# Antibody Fv variants against a Pseudomonadota hemoglobin

Target, hemoglobin from Pseudomonadota: MKFNLPNALALLLFVLGGCATNSSSTVYEQLGGASKVSEIVDNFVWEIEYDEQILPYFEGANIDRFKQKLSEQICVVTNGPCEYTGDTMQQVHTGMNITEHHFNRTVDLLINAMNKANVPHPLQNKVLKGLAPTRKDMLYL

Starting Fv, numbered sequentially along each chain: VH: QVKLQQSGAEFVKAGASVKLSCKTSGYNLKPFLLHWVKQSPGQGLEWIGEITELFRKINYNQKFKGKATLTVDKSSSTAYMHLNSLTSEDSAVYYCTSIRRDSASWGQGTTVTVSS VL: DIELTQSPLSLPVSLGDQASISCTSSQSLLEGDPPPFRHWYLQKPGQSPKLLIYTVSDRASGVPDRFSGSGSGTDFTLKISRVEAADLGIYFCSQLAMYRLTFGGGTKLEIK

Folding the sequences together gives this model.
């Protein structure tokens, strides 16, 4: 179901007259909320740790901060109740010289992480779609 | 292709300590995960532990907890294993290795010989 | 305790024979843990182990196609379709899980 901002305002006025709880209103809720996002992020970090090509990008990184900021980002792009408090994707990735090959490999590691968390493929695709706009802010900076 | 260069053979008396080194170089100049492995004469490979500096984790095989201490000096790209209170059962070849999803690199091994 | 049971421990062959070595892991996956990586190595006399097969079935660079790996569940197998003299030595399997590396007991491949 597509949902845009003008329709959201109309729906808010309509909902005032008869609220019903919808158990699958956001992708974040459909994923399993904070617990599932944390599992995905933990699995993703493990995938990176054992990947010889991607791990070097994390030299000197604060992993706990990375996990927190990625959890926030996934929450935001899946319409969860979170606020992203990190630097912009361009600021984070400037000077990393991330190639298209390494970007695609990193996406594969995230897919592996979601598979290991038993995230259904339709929901994985929605997460990836939400993250897709960041591609240009990561490549060749 | 990570290269792992280990320190030379050690001949030590029972009760002493030894510190083994493993210097890393190559395409991945600072491998962030290293394992240490023991190979006793006529026996298989026994995992001692792993150290990952990026994630600030050191995981030991419970059998070697208290026997082995793993450290890394990032400035020299060198990992260390300290073995204490040596006995003849500690006589073995010790390897450092970087085993990942799709690769594995092994040092040449360091022979430790413990005499009574 | 995690065990990796490797069999056979000794495998005498004639050159040109097929050889098969198996490993069975005792560990079920822990809740939330990623699946383990399962590898095969060859250790020739006086040398360090060298990677042959990674992630059950993928050959490492430079490994001939007479080496193949397969597996399902907790079991995985290394096969050599035609043994050559260069293949002699001790074979090890490994399982790399989050925070734990385990090796099989080894299989000595030797001439009858």
């Amino acid at each position: 179901m597509k949902f845009n901002l003008p329709n959201a305002l109309a729906l808010l006025l309509f909902v005032l007259g008869g609220c019903a709880t919808n158990s699958s209103s956001t992708v974040y809720e459909q994923l399993g909320g904070a617990s599932k996002v944390s599992e995905i992020v933990d699995n993703f970090v493990w995938e990176i740790e054992y990947d010889e090509q991607i791990l070097p990008y994390f030299e000197g990184a604060n992993i706990d901060r990375f996990k927190q900021k990625l959890s926030e980002q996934i929450c935001v792009v899946t319409n969860g109740p979170c606020e992203y408090t990190g630097d912009t994707m361009q600021q984070v990735h400037t000077g990393m010289n991330i190639t298209e090959h390494h970007f695609n490999r990193t996406v594969d590691l995230l897919i592996n992480a979601m598979n290991k968390a038993n995230v259904p493929h339709p929901l994985q695709n929605k997460v990836l779609k939400g993250l897709a706009p960041t591609r240009k802010d990561m490549l060749y900076l | 292709q990570v290269k792992l260069q280990q320190s030379g053979a050690e001949f030590v008396k029972a009760g002493a300590s030894v510190k083994l080194s493993c210097k890393t170089s190559g395409y991945n100049l600072k491998p962030f995960l290293l394992h240490w492995v023991k190979q006793s004469p006529g026996q298989g490979l026994e995992w001692i532990g792993e150290i990952t500096e990026l994630f600030r984790k050191i995981n030991y095989n419970q059998k070697f907890k208290g026997k082995a201490t793993l450290t890394v000096d990032k400035s020299s790209s060198t990992a260390y294993m300290h073995l204490n209170s040596l006995t003849s059962e500690d006589s073995a070849v010790y390897y450092c290795t970087s085993i990942r999803r799709d690769s594995a690199s092994w040092g040449q091994g360091t022979t430790v010989t413990v005499s009574s | 305790d995690i065990e990796l049971t490797q069999s056979p421990l000794s495998l005498p062959v004639s050159l040109g024979d097929q050889a098969s070595i198996s490993c069975t892991s005792s560990q079920s996956l822990l809740e939330g843990d990623p699946p383990p990586f399962r590898h095969w190595y060859l250790q020739k006399p006086g040398q360090s182990p060298k990677l042959l097969i990674y992630t059950v079935s993928d050959r490492a660079s430079g490994v001939p196609d007479r080496f193949s790996g397969s597996g399902s569940g907790t079991d995985f197998t290394l096969k050599i379709s035609r043994v050559e003299a260069a293949d002699l030595g001790i074979y090890f399997c490994s399982q790399l899980a989050m925070y734990r590396l385990t090796f099989g007991g080894g299989t000595k491949l030797e001439i009858k």

All structures and outcomes here were computed, and none was measured experimentally.

## 1. VH R101W

Following VH R101W, the target was predicted to be bound worse than by the starting design, the first reference. In CDR-H3, R101 had formed salt bridges with target E47 and D51. The variant could not be placed reliably, but losing that charge pairing was a plausible cause.

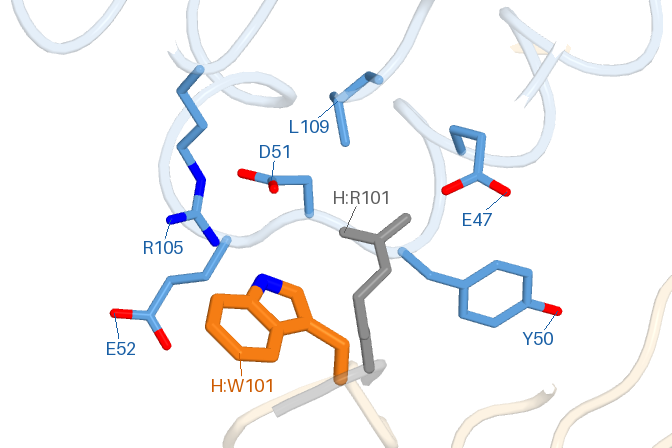
VH R101W near target E47, Y50 and D51, with the old side chain gray, the new one orange and target residues blue. These views use one predicted model apiece and draw its polar contacts as dashes; the description keeps to bonds found in a majority of the models.

## 2. VH L54Y

VH L54Y was flagged as probably looser than the reference in the prediction. In CDR-H2, L54 had rested against target L55, F58 and E59. No dependable pose emerged, so a poor fit for the larger ring remained a guess.

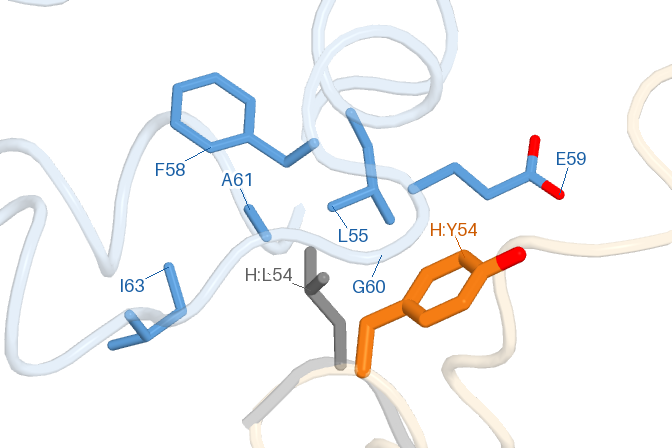
VH L54Y near target L55, F58 and E59.

## 3. VH P31L

VH P31L appeared to improve predicted binding and became the reference. The CDR-H1 proline had made no lasting contact, whereas leucine reached target L55, P56 and E59, likely burying more nonpolar surface. VH R100 also gained a hydrogen bond to the target E49 backbone, though VH R101 and CDR-L1 gave up some contacts.

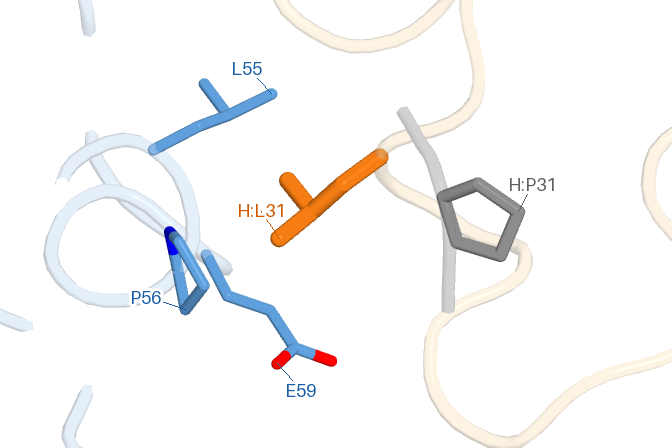
VH P31L near target L55, P56 and E59.

## 4. VH L54F + VL E31T

After VH L54F + VL E31T, the binder was expected to bind more loosely. Phenylalanine kept leucine's contacts with target L55 and F58 and added I63, but VH L31 lost target E59. In CDR-L1, threonine grazed target N118, where glutamate had held nothing. Neither swap could be blamed individually.

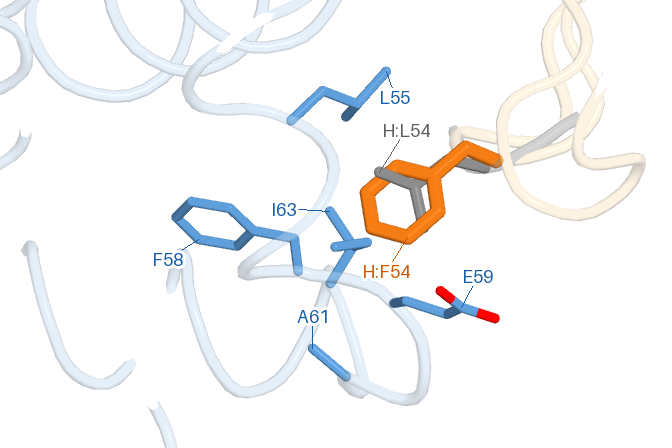
VH L54F near target L55, F58 and I63.

## 5. VH R100S

The predicted effect of VH R100S on binding, judged against the reference, was a large reduction. This CDR-H3 arginine had hydrogen-bonded to the target E49 backbone and lain against Y50 and E52. The variant's pose was uncertain, but serine was presumably too short to do both.

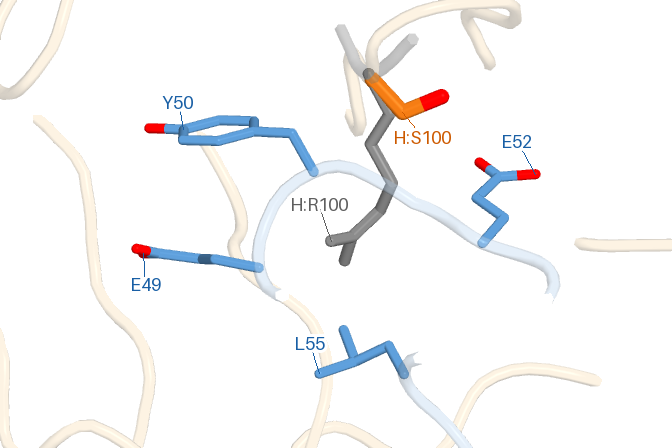
VH R100S near target E49, Y50 and E52.

## 6. VL M98E

Relative to the reference, VL M98E seemed to disfavor complex formation in the model. The CDR-L3 methionine had covered target N43 and W46, while glutamate touched K116 instead, without a salt bridge. A carboxylate probably suited the tryptophan surface less well than a flexible nonpolar chain.

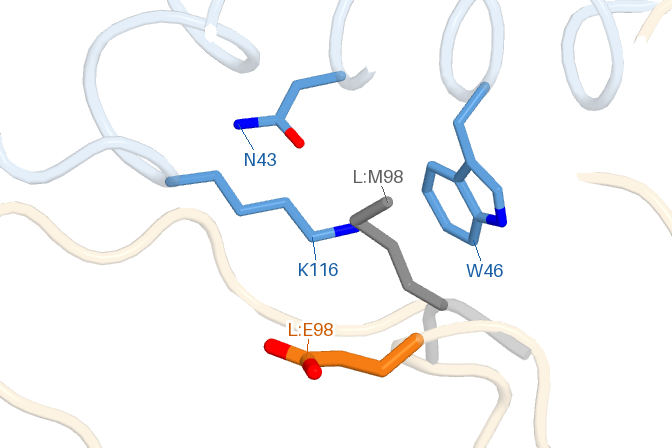
VL M98E near target N43, W46 and K116.

## 7. VH T52L

Following VH T52L, predicted binding was worse than the reference's. Leucine in this CDR-H2 position touched target E49 and L55 but could not supply threonine's hydrogen bond to E49. VH L33 and R100 also lost their hold on that glutamate. A new salt bridge to it from VH K57 apparently did not compensate.

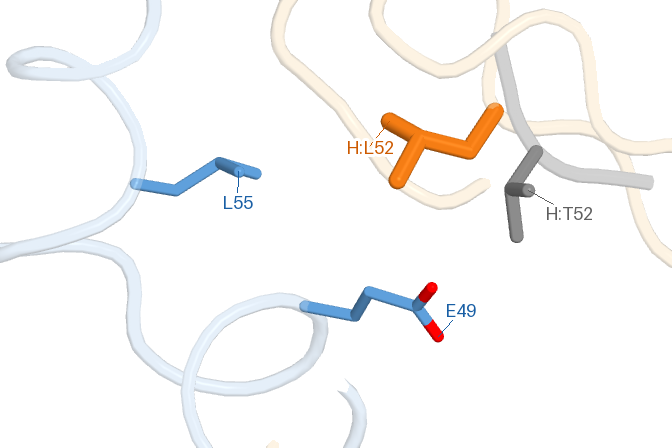
VH T52L near target E49 and L55.

## 8. VH N28D + VH R100T

VH N28D + VH R100T was modelled as probably looser than the reference. In CDR-H1, aspartate put a negative charge near target E59, which asparagine had only brushed. Threonine hydrogen-bonded to target E52 but lacked arginine's contacts with E49 and Y50. Either repulsion or lost reach could have been responsible.

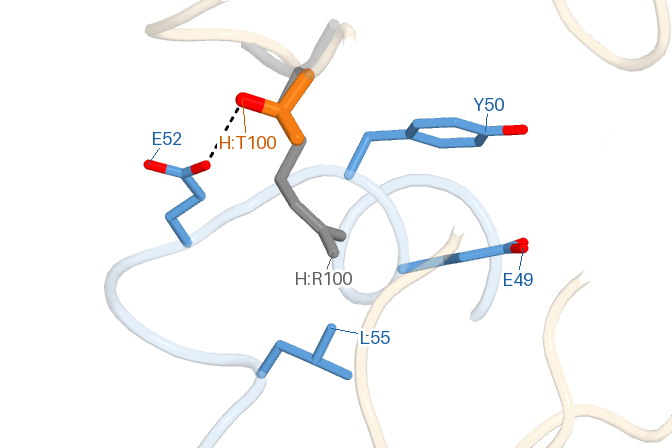
VH R100T near target E49, Y50 and E52.

## 9. VH R101P

VH R101P appeared to impair predicted binding severely. Proline touched target Y50 but lost arginine's salt bridge to E47 and its backbone hydrogen bond with Y50. The neighboring VH R100 and D102 lost polar contacts too, suggesting that proline, rigid and lacking a backbone NH, had disturbed the loop.

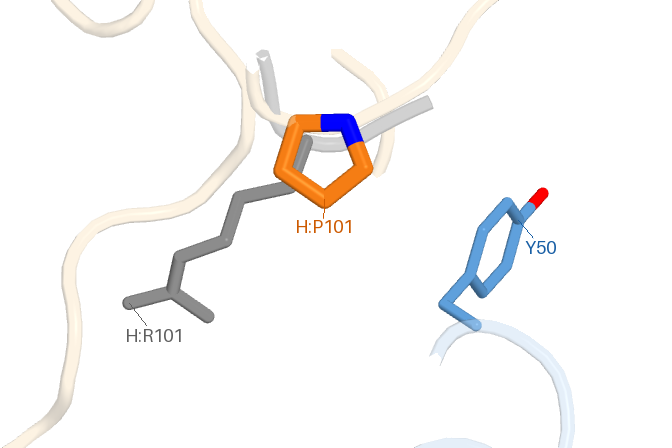
VH R101P near target Y50, with the old binder laid onto the new pose.

## 10. VH Y27K + VL G32P

After VH Y27K + VL G32P, the binder was predicted to bind more loosely. VH position 27 made no persistent target contact with either side chain, and the faint touch from VL position 32 moved from target N115 to K116. VH K57 gained a salt bridge to target E49. These contacts did not explain the decline.

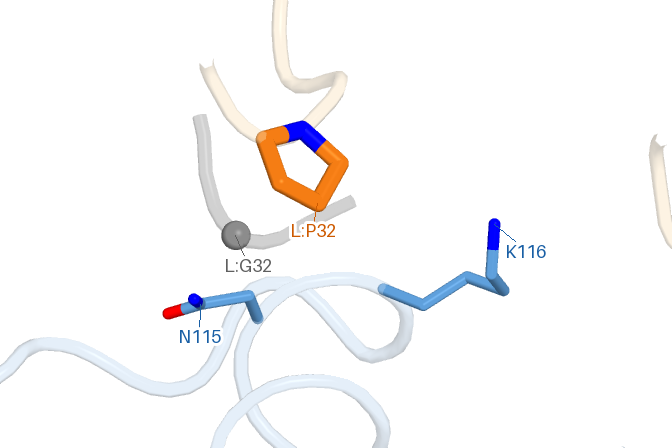
VL G32P near target N115 and K116, with the old binder laid onto the new pose.

## 11. VH R100K

The computed effect of VH R100K on binding was a reduction from the reference. Lysine formed a salt bridge with target E52 but gave up the E49 backbone bond and the packing against Y50. Positive charge alone seemed insufficient, and arginine's reach and flat guanidinium group probably mattered.

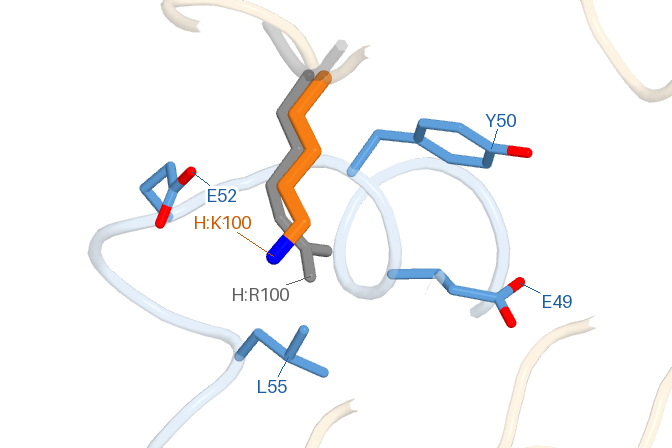
VH R100K near target E49, Y50 and E52.

## 12. VH D102S

Relative to the reference, VH D102S was predicted to favor complex formation, and it was carried forward. The CDR-H3 aspartate had paired with target R105 but also sat near the negative E52. Serine hydrogen-bonded to E52 through side chain and backbone, and VH S103 added a backbone bond. Turning repulsion into hydrogen bonding apparently outweighed the lost salt bridge.

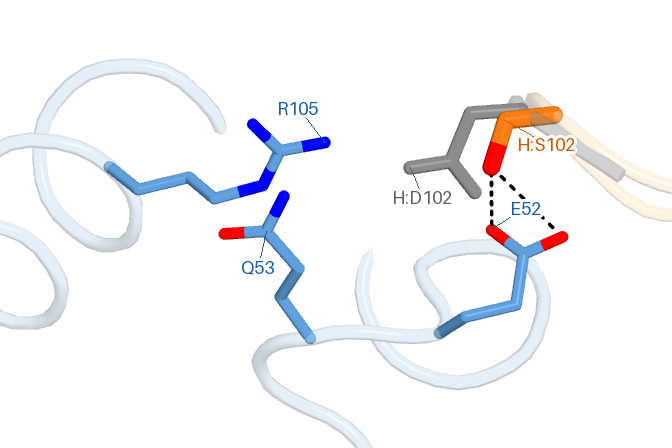
VH D102S near target E52 and R105.

## 13. VH R100S

Following VH R100S, now alongside VH S102, the target was predicted to be bound far worse than by the reference. This time a pose was available: serine hydrogen-bonded to target E52 but missed E49 and Y50. As with threonine and lysine, engaging E52 did not seem to replace arginine's other contacts.

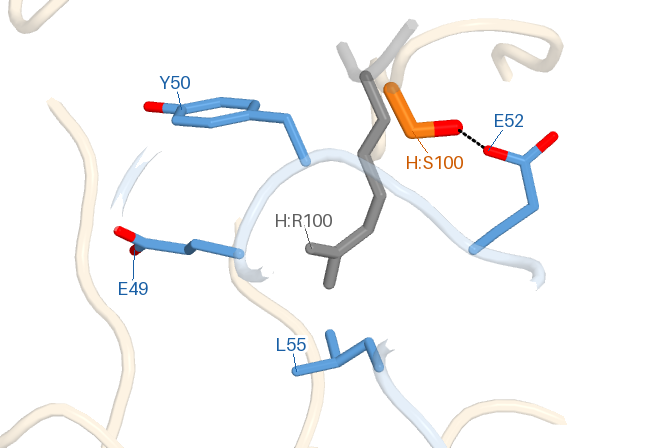
VH R100S near target E49, Y50 and E52.

## 14. VH L54V + VL D33E

VH L54V + VL D33E was flagged as probably looser than the reference in the model. In this reference, VH L54 lay against target V45, I48, E49, F58 and I63, while the shorter valine touched only L55. Both acidic side chains in CDR-L1 merely skimmed target N115 and K116. Lost packing was the likelier cause, though the swaps were not separated.

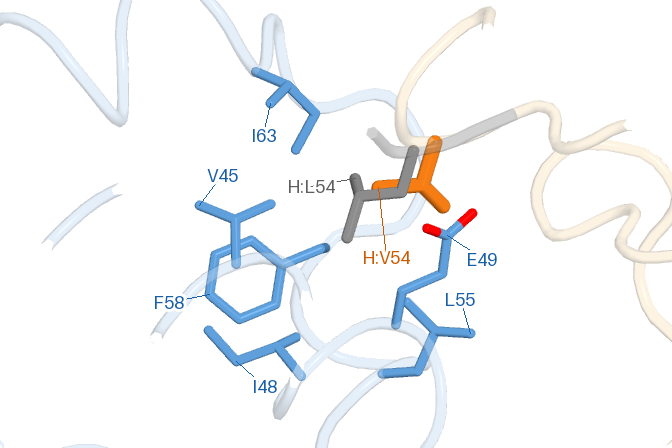
VH L54V near target V45, L55, F58 and I63.

## 15. VH L33V

VH L33V appeared to impair predicted binding greatly. The CDR-H1 leucine had spanned target E49 and Y50, but valine reached only Y50, and VH T52 also lost its packing against E49. The shorter side chain probably left a gap at the center of the interface.

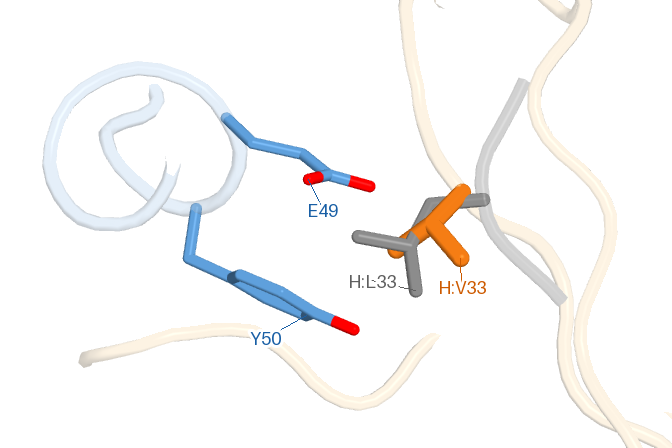
VH L33V near target E49 and Y50.

## 16. VH K57R + VL F37M

After VH K57R + VL F37M, the binder was expected to bind tighter, and both swaps were kept. In CDR-H2, arginine formed a salt bridge with target E49, where the reference's lysine had no stable contact. In CDR-L1, methionine preserved phenylalanine's packing against target W46 and Y50. VH N28 and H35 gained hydrogen bonds to target E59 and Y50, respectively, while VH E53 and L54 lost backbone bonds to E49. Credit could not be assigned to either swap alone.

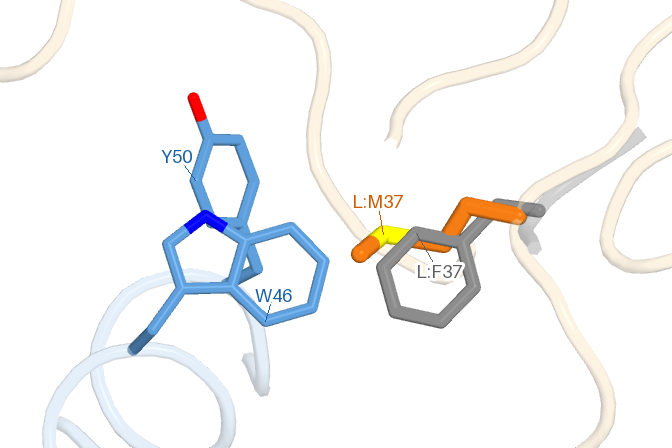
VL F37M near target W46 and Y50.

## The final design and what the target favored

The best design carried VH P31L + VH K57R + VH D102S + VL F37M. It was predicted to bind far better than the start, with a confidently modelled interface.

Final Fv: VH: QVKLQQSGAEFVKAGASVKLSCKTSGYNLKLFLLHWVKQSPGQGLEWIGEITELFRRINYNQKFKGKATLTVDKSSSTAYMHLNSLTSEDSAVYYCTSIRRSSASWGQGTTVTVSS VL: DIELTQSPLSLPVSLGDQASISCTSSQSLLEGDPPPMRHWYLQKPGQSPKLLIYTVSDRASGVPDRFSGSGSGTDFTLKISRVEAADLGIYFCSQLAMYRLTFGGGTKLEIK

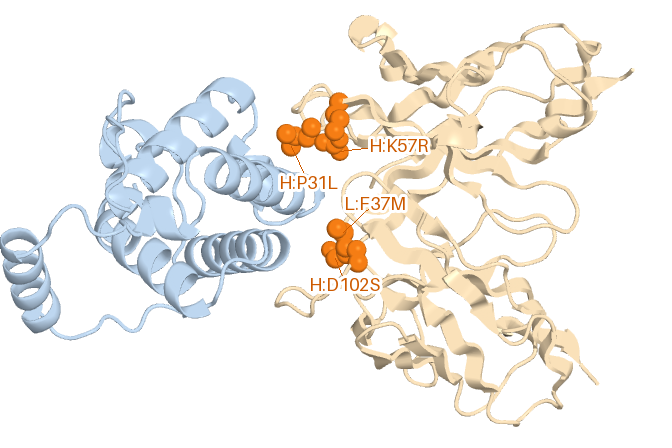
The final complex, with the target pale blue, the binder pale orange and side chains differing from the start as orange spheres.

The predictions favored a binder that met the target's acidic E47, E49, D51 and E52 with arginines and small hydroxyl groups. Arginine was preferred at VH 100, reaching target E49 and Y50, and at VH 101, pairing with E47 and D51. Threonine suited VH 52 beside target E49, and serine suited VH 102 beside E52. VH R57 added a salt bridge, although its own contribution was untested.

Nonpolar contacts favored medium-sized, flexible side chains: leucine at VH 31 and 54 around target L55, F58 and I63, leucine at VH 33 against E49 and Y50, and methionine at VL 98 over W46.

The predictions argued against shortening VH L33, putting an aromatic ring at VH 54, replacing either CDR-H3 arginine, and placing acidic side chains against target W46 or E52. A new salt bridge was not enough when it displaced existing packing and hydrogen bonds.